# Substitutions in a minibinder against a DUF1697 protein

The surface this binder covers, on a DUF1697 domain-containing protein from Bacteroidota, is a β-strand with neighbouring helices and loops. It offers backbone groups for hydrogen bonding and a mixture of nonpolar, polar and charged side chains.

Target sequence: MQTFIALLRGINVSGKNLIKMGPLAEVLTMAGLRNVRTYIQSGNIAFESDTKDDGGAGLLIAESIRKEFGFSVPVRVLKQTELKHIRDDNPFIQHHHLPEDKLHLTLISSIPDPDLVQKIAEGVYQPDEFIIRGEAIYLHCPDGYGRTKLTNTFFENKLKVSATTRNWATIVKLCSM

Starting sequence of the 77-residue minibinder: MKKIIKEDEIYLEIQYDPKKGYVRLFIVTKDGTAANLYFSKKNVDRAIELAKTLDSKSPLDKIIAKIIKKAIKEIIK

Folding the sequences together gives this model.
Amino acid sequence: MQTFIALLRGINVSGKNLIKMGPLAEVLTMAGLRNVRTYIQSGNIAFESDTKDDGGAGLLIAESIRKEFGFSVPVRVLKQTELKHIRDDNPFIQHHHLPEDKLHLTLISSIPDPDLVQKIAEGVYQPDEFIIRGEAIYLHCPDGYGRTKLTNTFFENKLKVSATTRNWATIVKLCSM
Amino acid sequence: MKKIIKEDEIYLEIQYDPKKGYVRLFIVTKDGTAANLYFSKKNVDRAIELAKTLDSKSPLDKIIAKIIKKAIKEIIK
Repeated sequence: MQTFIALLRGINVSGKNLIKMGPLAEVLTMAGLRNVRTYIQSGNIAFESDTKDDGGAGLLIAESIRKEFGFSVPVRVLKQTELKHIRDDNPFIQHHHLPEDKLHLTLISSIPDPDLVQKIAEGVYQPDEFIIRGEAIYLHCPDGYGRTKLTNTFFENKLKVSATTRNWATIVKLCSM
Repeated sequence: MKKIIKEDEIYLEIQYDPKKGYVRLFIVTKDGTAANLYFSKKNVDRAIELAKTLDSKSPLDKIIAKIIKKAIKEIIK
């Protein structure tokens, strides 16, 4: 029995793809996921399973949402232990007194092609900083995330990956659920 | 004032704007590890702490730490 984290993309945004978390937890429980818990409206889900196949859980979640709520939602699933390792590996965490809303994590679907990453050098992102390690991109946005160029769409277009971003406080919460 | 270094495992850009007082480091390794960082006199302590953190980790992180330490010397200078 392991704890998994699922992150949904593009729900409850600008009045679109509306999903209430209670009904979502019920649908996923009926689909066979155990101890389903949600955190805030952005689609953060913790659940338990005996499988080691996070890809299969992602497909089950996406299909359950399509059947019950009628739209397609990208889903990223990973083990909570893996998320804990990513959390502990954040190079920016040593910056004492940074507000948590200035730190973010972008999870990407694959290790990016270094040639595509190199082309990112052409842009200007000041004052926003990032560090890419494996499938994790650690963001530091001193002026807040709402003004950054370093969005999901930016990384998806530049690196040809799927990307999902959460603020750091959310990552910390998910690691303790 | 841009300097590009290409070696076996690392692509590095160092950009310095003396009027704005910033040094930008952009680093990419062959395994896709990368960094885009901005240092100034106002945040030298942050750069020192980041370099210390990276120096105790993987060999690639130690290389990034050394590059950051060199950038700090240019900022203080």

All structures and binding effects here are computed predictions, not experimental measurements. Each design adds substitutions to the parent sequence, meaning the best one so far, and is compared with it.

## D31E/A34L/N36S

Does D31E/A34L/N36S improve complementarity with the target?

Prediction: No, modelled binding worsens greatly.

In the parent sequence, strand 4 pairs with the target's strand: binder Ala34 and Asn36 make backbone hydrogen bonds with target Ile132 and Phe130, respectively. Binder Asp31, in a loop, only grazes target Ile111. The variant cannot be placed reliably on the target. Leucine's bulk may disturb the fit around the paired strands, but the substitutions' effects cannot be separated.

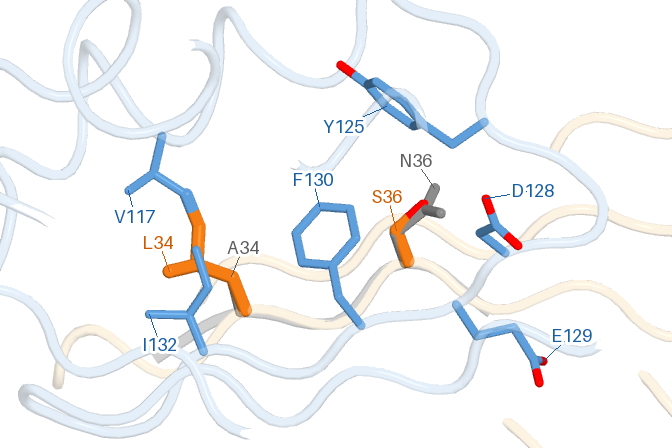
A34L and N36S near target Asp128, Phe130 and Ile132, with old side chains gray, new ones orange and target residues blue. The close-ups each come from a single predicted structure, whose polar contacts are dashed; the text follows the consensus of the predictions, so the two can differ.

## A34Q/L37F

Is A34Q/L37F likely to strengthen binding?

Prediction: No, it is predicted to weaken binding sharply.

Both substitutions enlarge side chains on strand 4, where binder Ala34 rests against target Ile132 and binder Leu37 against target Phe92, Glu129 and Ile131. No dependable complex emerges, so there are no new contacts to show which change is responsible.

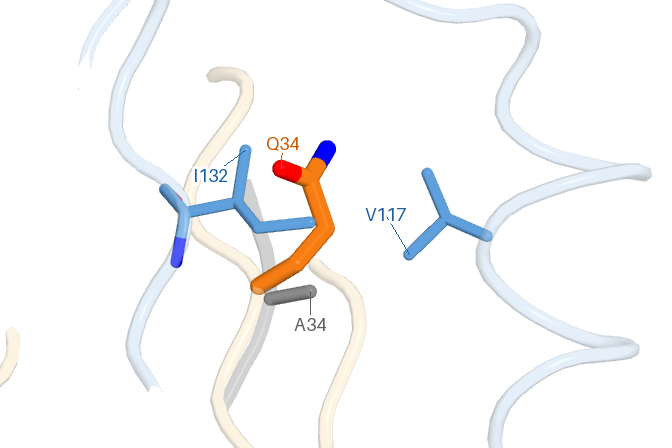
A34Q beside target Val117 and Ile132.

## F26I/Y38K

Is F26I/Y38K expected to enhance or reduce affinity?

Prediction: It is expected to reduce affinity.

Binder Phe26, on strand 3, covers the target helix at Val117, Gln118, Ile120 and Ala121; isoleucine reaches only Ala121 and Glu122. Binder Tyr38, on strand 4, lies along the target loop from Tyr125 to Asp128 and hydrogen-bonds to its backbone; lysine contacts only target Glu129. The binder also shifts position. Losing the broad aromatic surfaces plausibly outweighs the hydrogen bonds gained elsewhere.

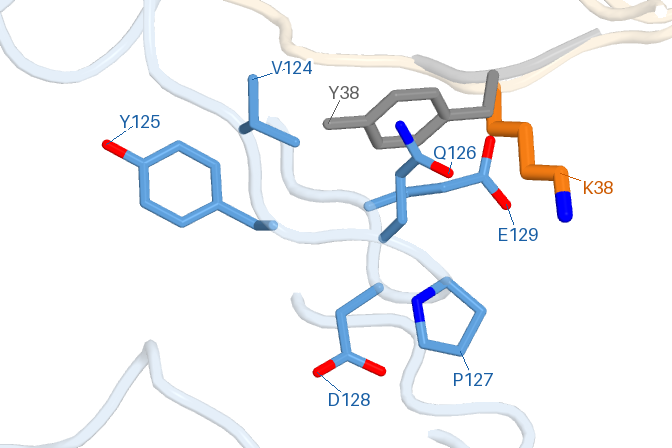
Y38K with the target segment from Val124 to Glu129.

## R24K/A35E/L37Q

Is R24K/A35E/L37Q worth synthesizing for tighter binding?

Prediction: No, it is expected to bind far worse.

On strand 3, binder Lys24 hydrogen-bonds to the target backbone at Glu122 and Gly123, whereas arginine uses Ala121. On strand 4, Glu35 meets target Ile131, and Gln37 keeps leucine's neighbours while adding a hydrogen bond to target His96. Placing charged and polar groups against nonpolar Ile131 and Phe92 may cost more in lost hydration than that bond repays. Binder Asn36 and Tyr38 also lose contacts with the target loop.

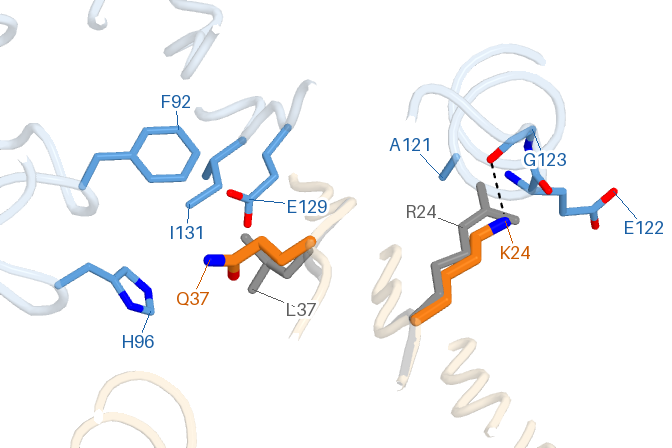
L37Q and R24K among target Phe92, His96, Ala121, Glu122, Gly123 and Ile131.

## A34L/R46M

Does A34L/R46M make the interface more complementary?

Prediction: No, computed binding is much worse.

Binder Arg46, on helix 1, touches target His95 and forms a salt bridge with target Glu129, which neutral methionine cannot do. Leucine again enlarges binder position 34 beside target Ile132. Either change could hurt, and the variant's placement is too uncertain to distinguish them.

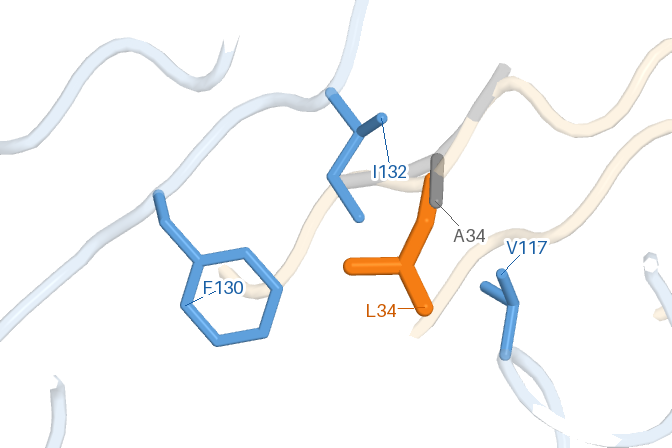
A34L beside target Val117, Phe130 and Ile132.

## F26W/A34K/N36V

Is F26W/A34K/N36V likely to tighten binding?

Prediction: No, a large loss is predicted.

Binder Phe26 faces the target helix around Ala121, while binder Ala34 and Asn36 face the target's strand. Tryptophan adds bulk, lysine adds length and charge, and valine lacks the amide that could hydrogen-bond to the backbone of target Asp128. With no reliable bound arrangement, these remain only possible causes.

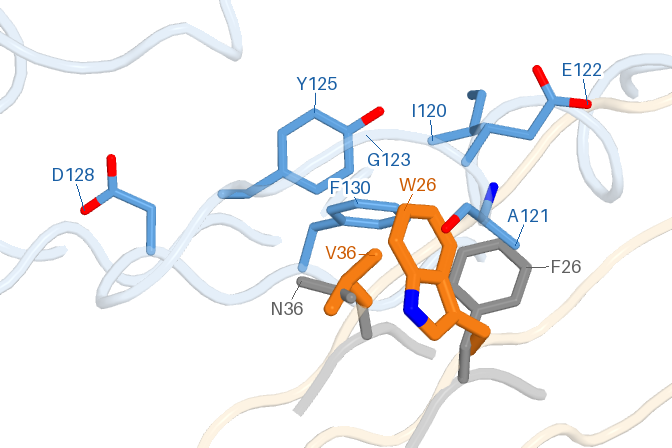
F26W and N36V, overlaid on the parent's pose, near target Ile120, Ala121, Asp128 and Phe130.

## A35V/L37I

Should A35V/L37I raise or lower affinity?

Prediction: It is expected to raise affinity.

On strand 4, binder Ala35 only brushes target Phe130 and Ile131, whereas valine packs against Ile131. Binder Ile37 keeps contact with target Glu129 but gives up Phe92 and Ile131, and binder Phe26 gains target Phe130. Both new residues are β-branched and favor strand geometry, which may support the pairing. A35V/L37I is carried into the parent sequence.

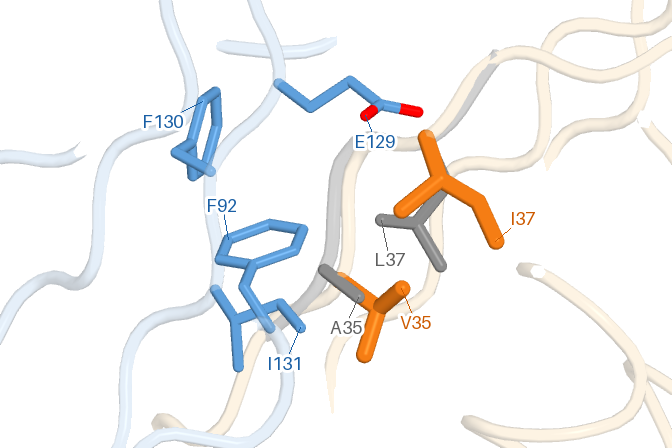
L37I and A35V with target Phe92, Glu129, Phe130 and Ile131.

## Y11R/F26V/A34I

Is Y11R/F26V/A34I worth making if the goal is tighter binding?

Prediction: No, its modelled binding is far weaker.

Binder Tyr11, on strand 2, lies against target Gln118, and binder Phe26 now spans that helix and target Phe130. Valine is probably too short to do the same, while isoleucine at binder position 34 may crowd the area around target Ile132. No trustworthy complex is available to check either idea.

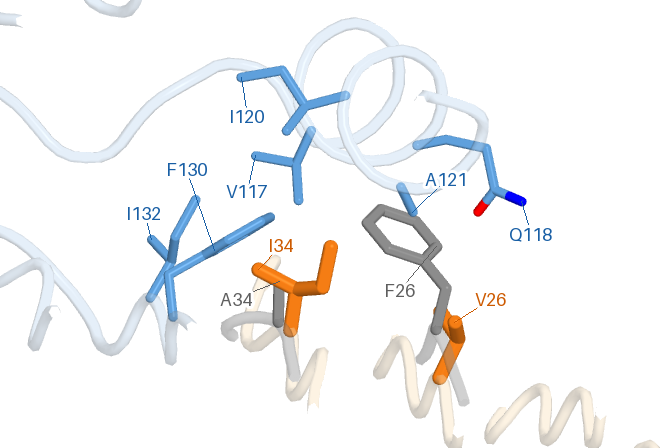
A34I and F26V near target Val117, Gln118, Ala121, Phe130 and Ile132.

## Q15W/F26W

Does Q15W/F26W improve the fit to the target?

Prediction: No, predicted binding worsens.

Binder position 15, on strand 2, makes no lasting target contact with either side chain. Binder Trp26 keeps phenylalanine's partners and adds a hydrogen bond to target Gln118, while binder Val28 trades target Pro114 for Gln118. These contacts do not explain the decline.

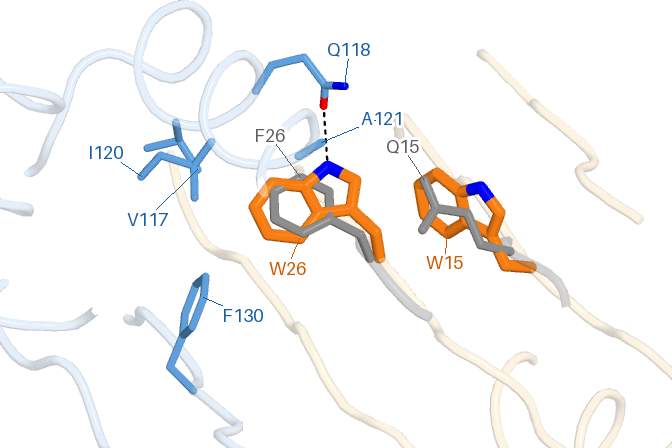
F26W and Q15W with target Val117, Gln118, Ile120, Ala121 and Phe130.

## T29A/V35P/N36H

Is stronger binding likely with T29A/V35P/N36H?

Prediction: No, much weaker binding is expected.

Binder Thr29, on strand 3, hardly reaches target Pro114, but binder Val35 and Asn36 sit within the paired strand, against target Ile131 and Phe130. Proline lacks a backbone NH and fits poorly inside β-strands, so it may distort the pairing. The variant has no well-defined position on the target, leaving this unconfirmed.

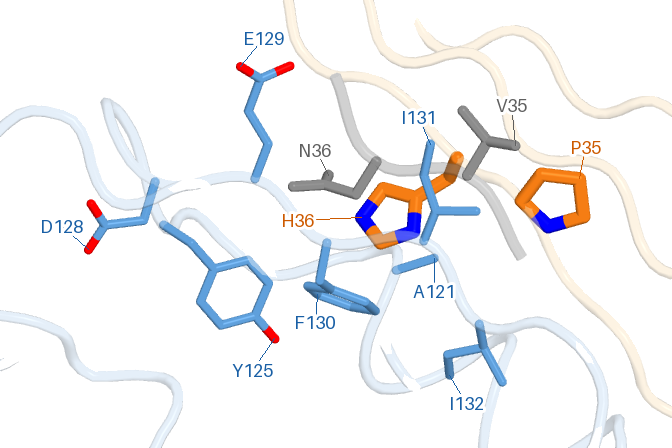
N36H and V35P beside the target segment from Asp128 to Ile132.

## N36Y/R46Q/E49F

Is N36Y/R46Q/E49F expected to be affinity-enhancing or affinity-reducing?

Prediction: Neither; expected affinity is about the same.

Binder Tyr36 preserves the backbone pairing with target Phe130 and adds hydrogen bonds to target Tyr125 and Gln126, but binder Tyr38 loses contacts with those same loop residues. On helix 1, Gln46 forfeits the salt bridge to target Glu129, while both it and Phe49 gain contact with target His96. Gains and losses appear to cancel, and the parent sequence stays unchanged.

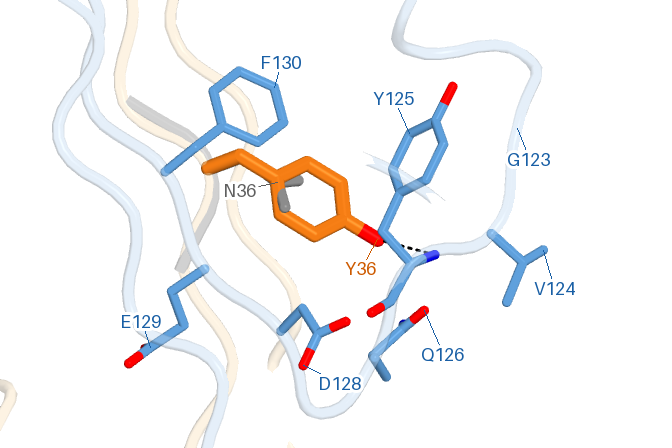
N36Y near target Tyr125, Gln126, Asp128 and Phe130.

## F26L/A34L/E49L

Does F26L/A34L/E49L merit synthesis for tighter binding?

Prediction: No, it is computed to bind far worse.

Here binder Leu34 keeps the backbone bond to target Ile132 and extends to target Val117, Ala121 and Phe130. However, binder Leu26 retains only Ala121, and binder Val28 loses target Pro114 and Val117. Binder Leu49 touches target His95, as glutamate does. A larger residue at position 34 may therefore gain contacts at its neighbours' expense, although removing the Phe26 ring could also account for the loss.

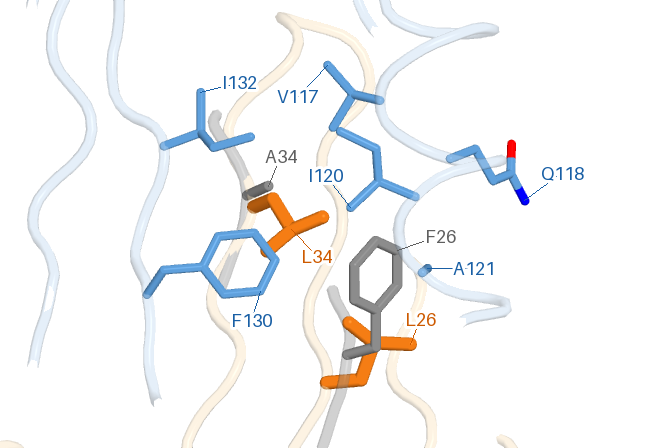
A34L and F26L among target Val117, Ala121, Phe130 and Ile132.

## K57F/S58V

Does K57F/S58V improve complementarity at the interface?

Prediction: No, modelled binding declines.

Binder Lys57, in a loop, forms a salt bridge with target Asp89. Phenylalanine instead leans on target Ile131 and Arg133, and neither serine nor valine at binder position 58 makes a persistent contact. The missing charge pair may explain the result, together with binder Phe26 losing target Val117 and Phe130.

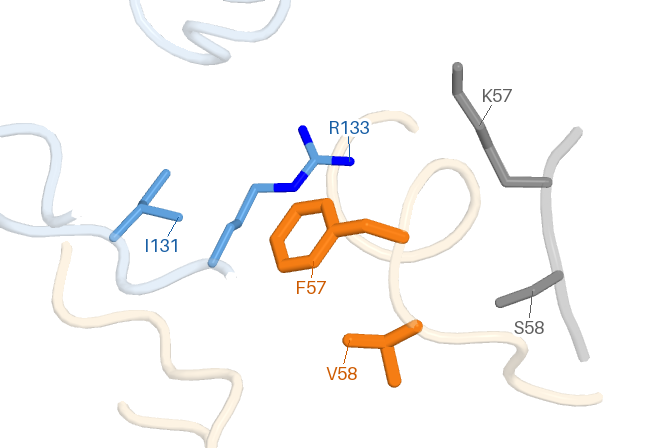
K57F and S58V with target Ile131 and Arg133, the parent binder overlaid on the new pose.

## K20T/Y22I/I37F

Is K20T/Y22I/I37F likely to strengthen binding?

Prediction: Yes, stronger binding is predicted.

Binder Phe37 keeps target Glu129 and reaches target Phe92, which isoleucine misses. Binder position 20, in a loop, still has no stable contact, and position 22, on strand 3, still only skims target Gln126. Binder Asn36 regains its hydrogen bond to the backbone of target Asp128. Aromatic packing is a plausible source of the gain, though I37F is not tested alone. All three substitutions join the parent sequence.

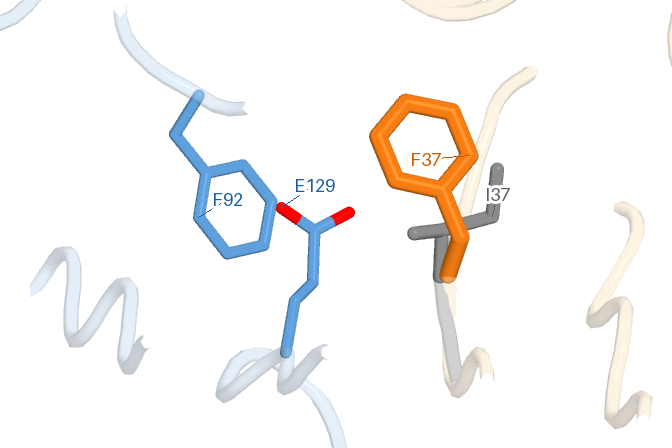
I37F beside target Phe92 and Glu129.

## Y11E/E13L/T53I

Should Y11E/E13L/T53I enhance or reduce affinity?

Prediction: It is expected to enhance affinity.

On strand 2, binder Glu11 replaces tyrosine's packing against target Gln118 with a hydrogen bond, while position 13 remains at the fringe of target Ala121. On helix 1, Ile53 keeps target Pro91 and Gln94 and adds His95, and binder Leu54 now meets Pro91. Broader nonpolar contact and the new hydrogen bond may both contribute. The parent sequence takes all three substitutions.

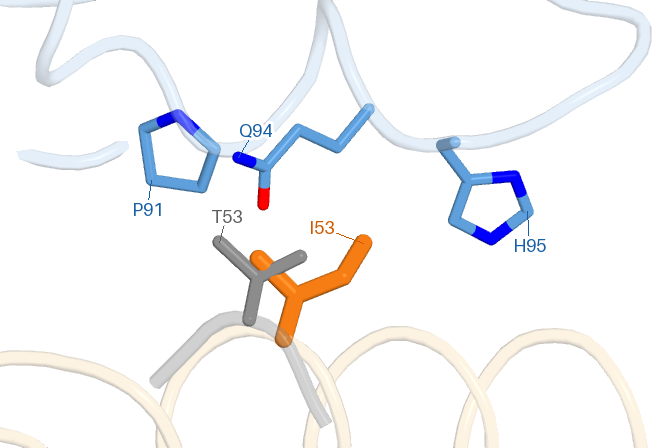
T53I with target Pro91, Gln94 and His95.

## T33K/L50H/K57P

Is T33K/L50H/K57P worth synthesizing for higher affinity?

Prediction: No, its predicted affinity is much lower.

Binder position 33, on strand 4, stays marginal to target Ile132 and Arg133. On helix 1, His50 replaces a lightly engaged leucine and hydrogen-bonds to target His96, but binder Glu49 loses target His95 and binder Ile53 loses target Gln94. Binder Pro57 gives up the salt bridge to target Asp89 and may also reshape its loop. These losses probably outweigh the new contacts.

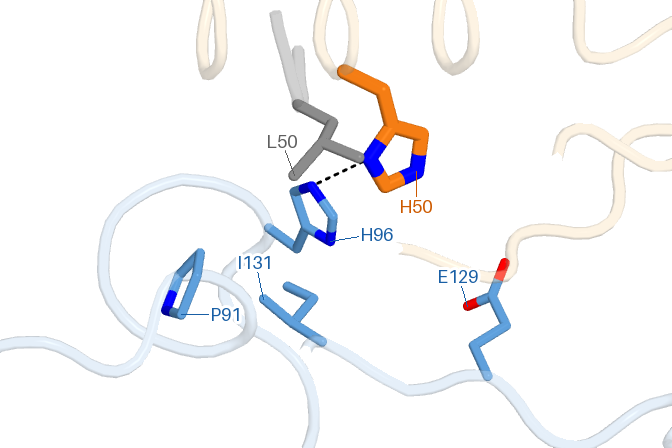
L50H near target Pro91, His96, Glu129 and Ile131.

## The best design: Y11E/E13L/K20T/Y22I/A35V/L37F/T53I

Final sequence: MKKIIKEDEIELLIQYDPKTGIVRLFIVTKDGTAVNFYFSKKNVDRAIELAKILDSKSPLDKIIAKIIKKAIKEIIK

This design is predicted to bind far better than the starting sequence, and its interface is modelled with confidence.

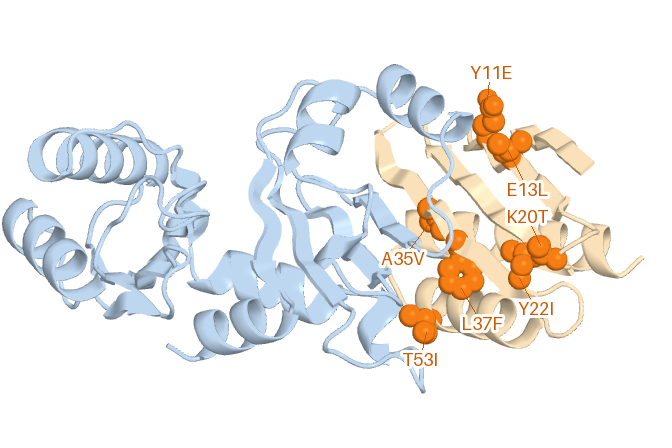
The whole final complex, with the target pale blue, the binder pale orange and side chains that differ from the start as orange spheres.

## What this target wants from a binder

The predictions favor an intact strand 4, with binder positions 34 and 36 paired to the backbone of target Ile132 and Phe130. Along it they favor small Ala34, nonpolar Val35 against target Ile131, aromatic Phe37 against target Phe92, and Tyr38 along the target loop. Asparagine suits position 36, and tyrosine appears tolerable there.

Around that strand, they favor binder Phe26 between target Ala121 and Phe130, a hydrogen-bonding residue at position 11 for target Gln118, and a nonpolar one at 53 near target Pro91. Binder Arg46, Lys57 and Asp61 supply opposite charges for target Glu129, Asp89 and Arg133, respectively.

The predictions disfavor designs that enlarge binder Ala34, replace Phe26 or Lys57, put proline in strand 4, or make positions 35 and 37 polar. Because every design combines substitutions, each single-position preference remains an inference.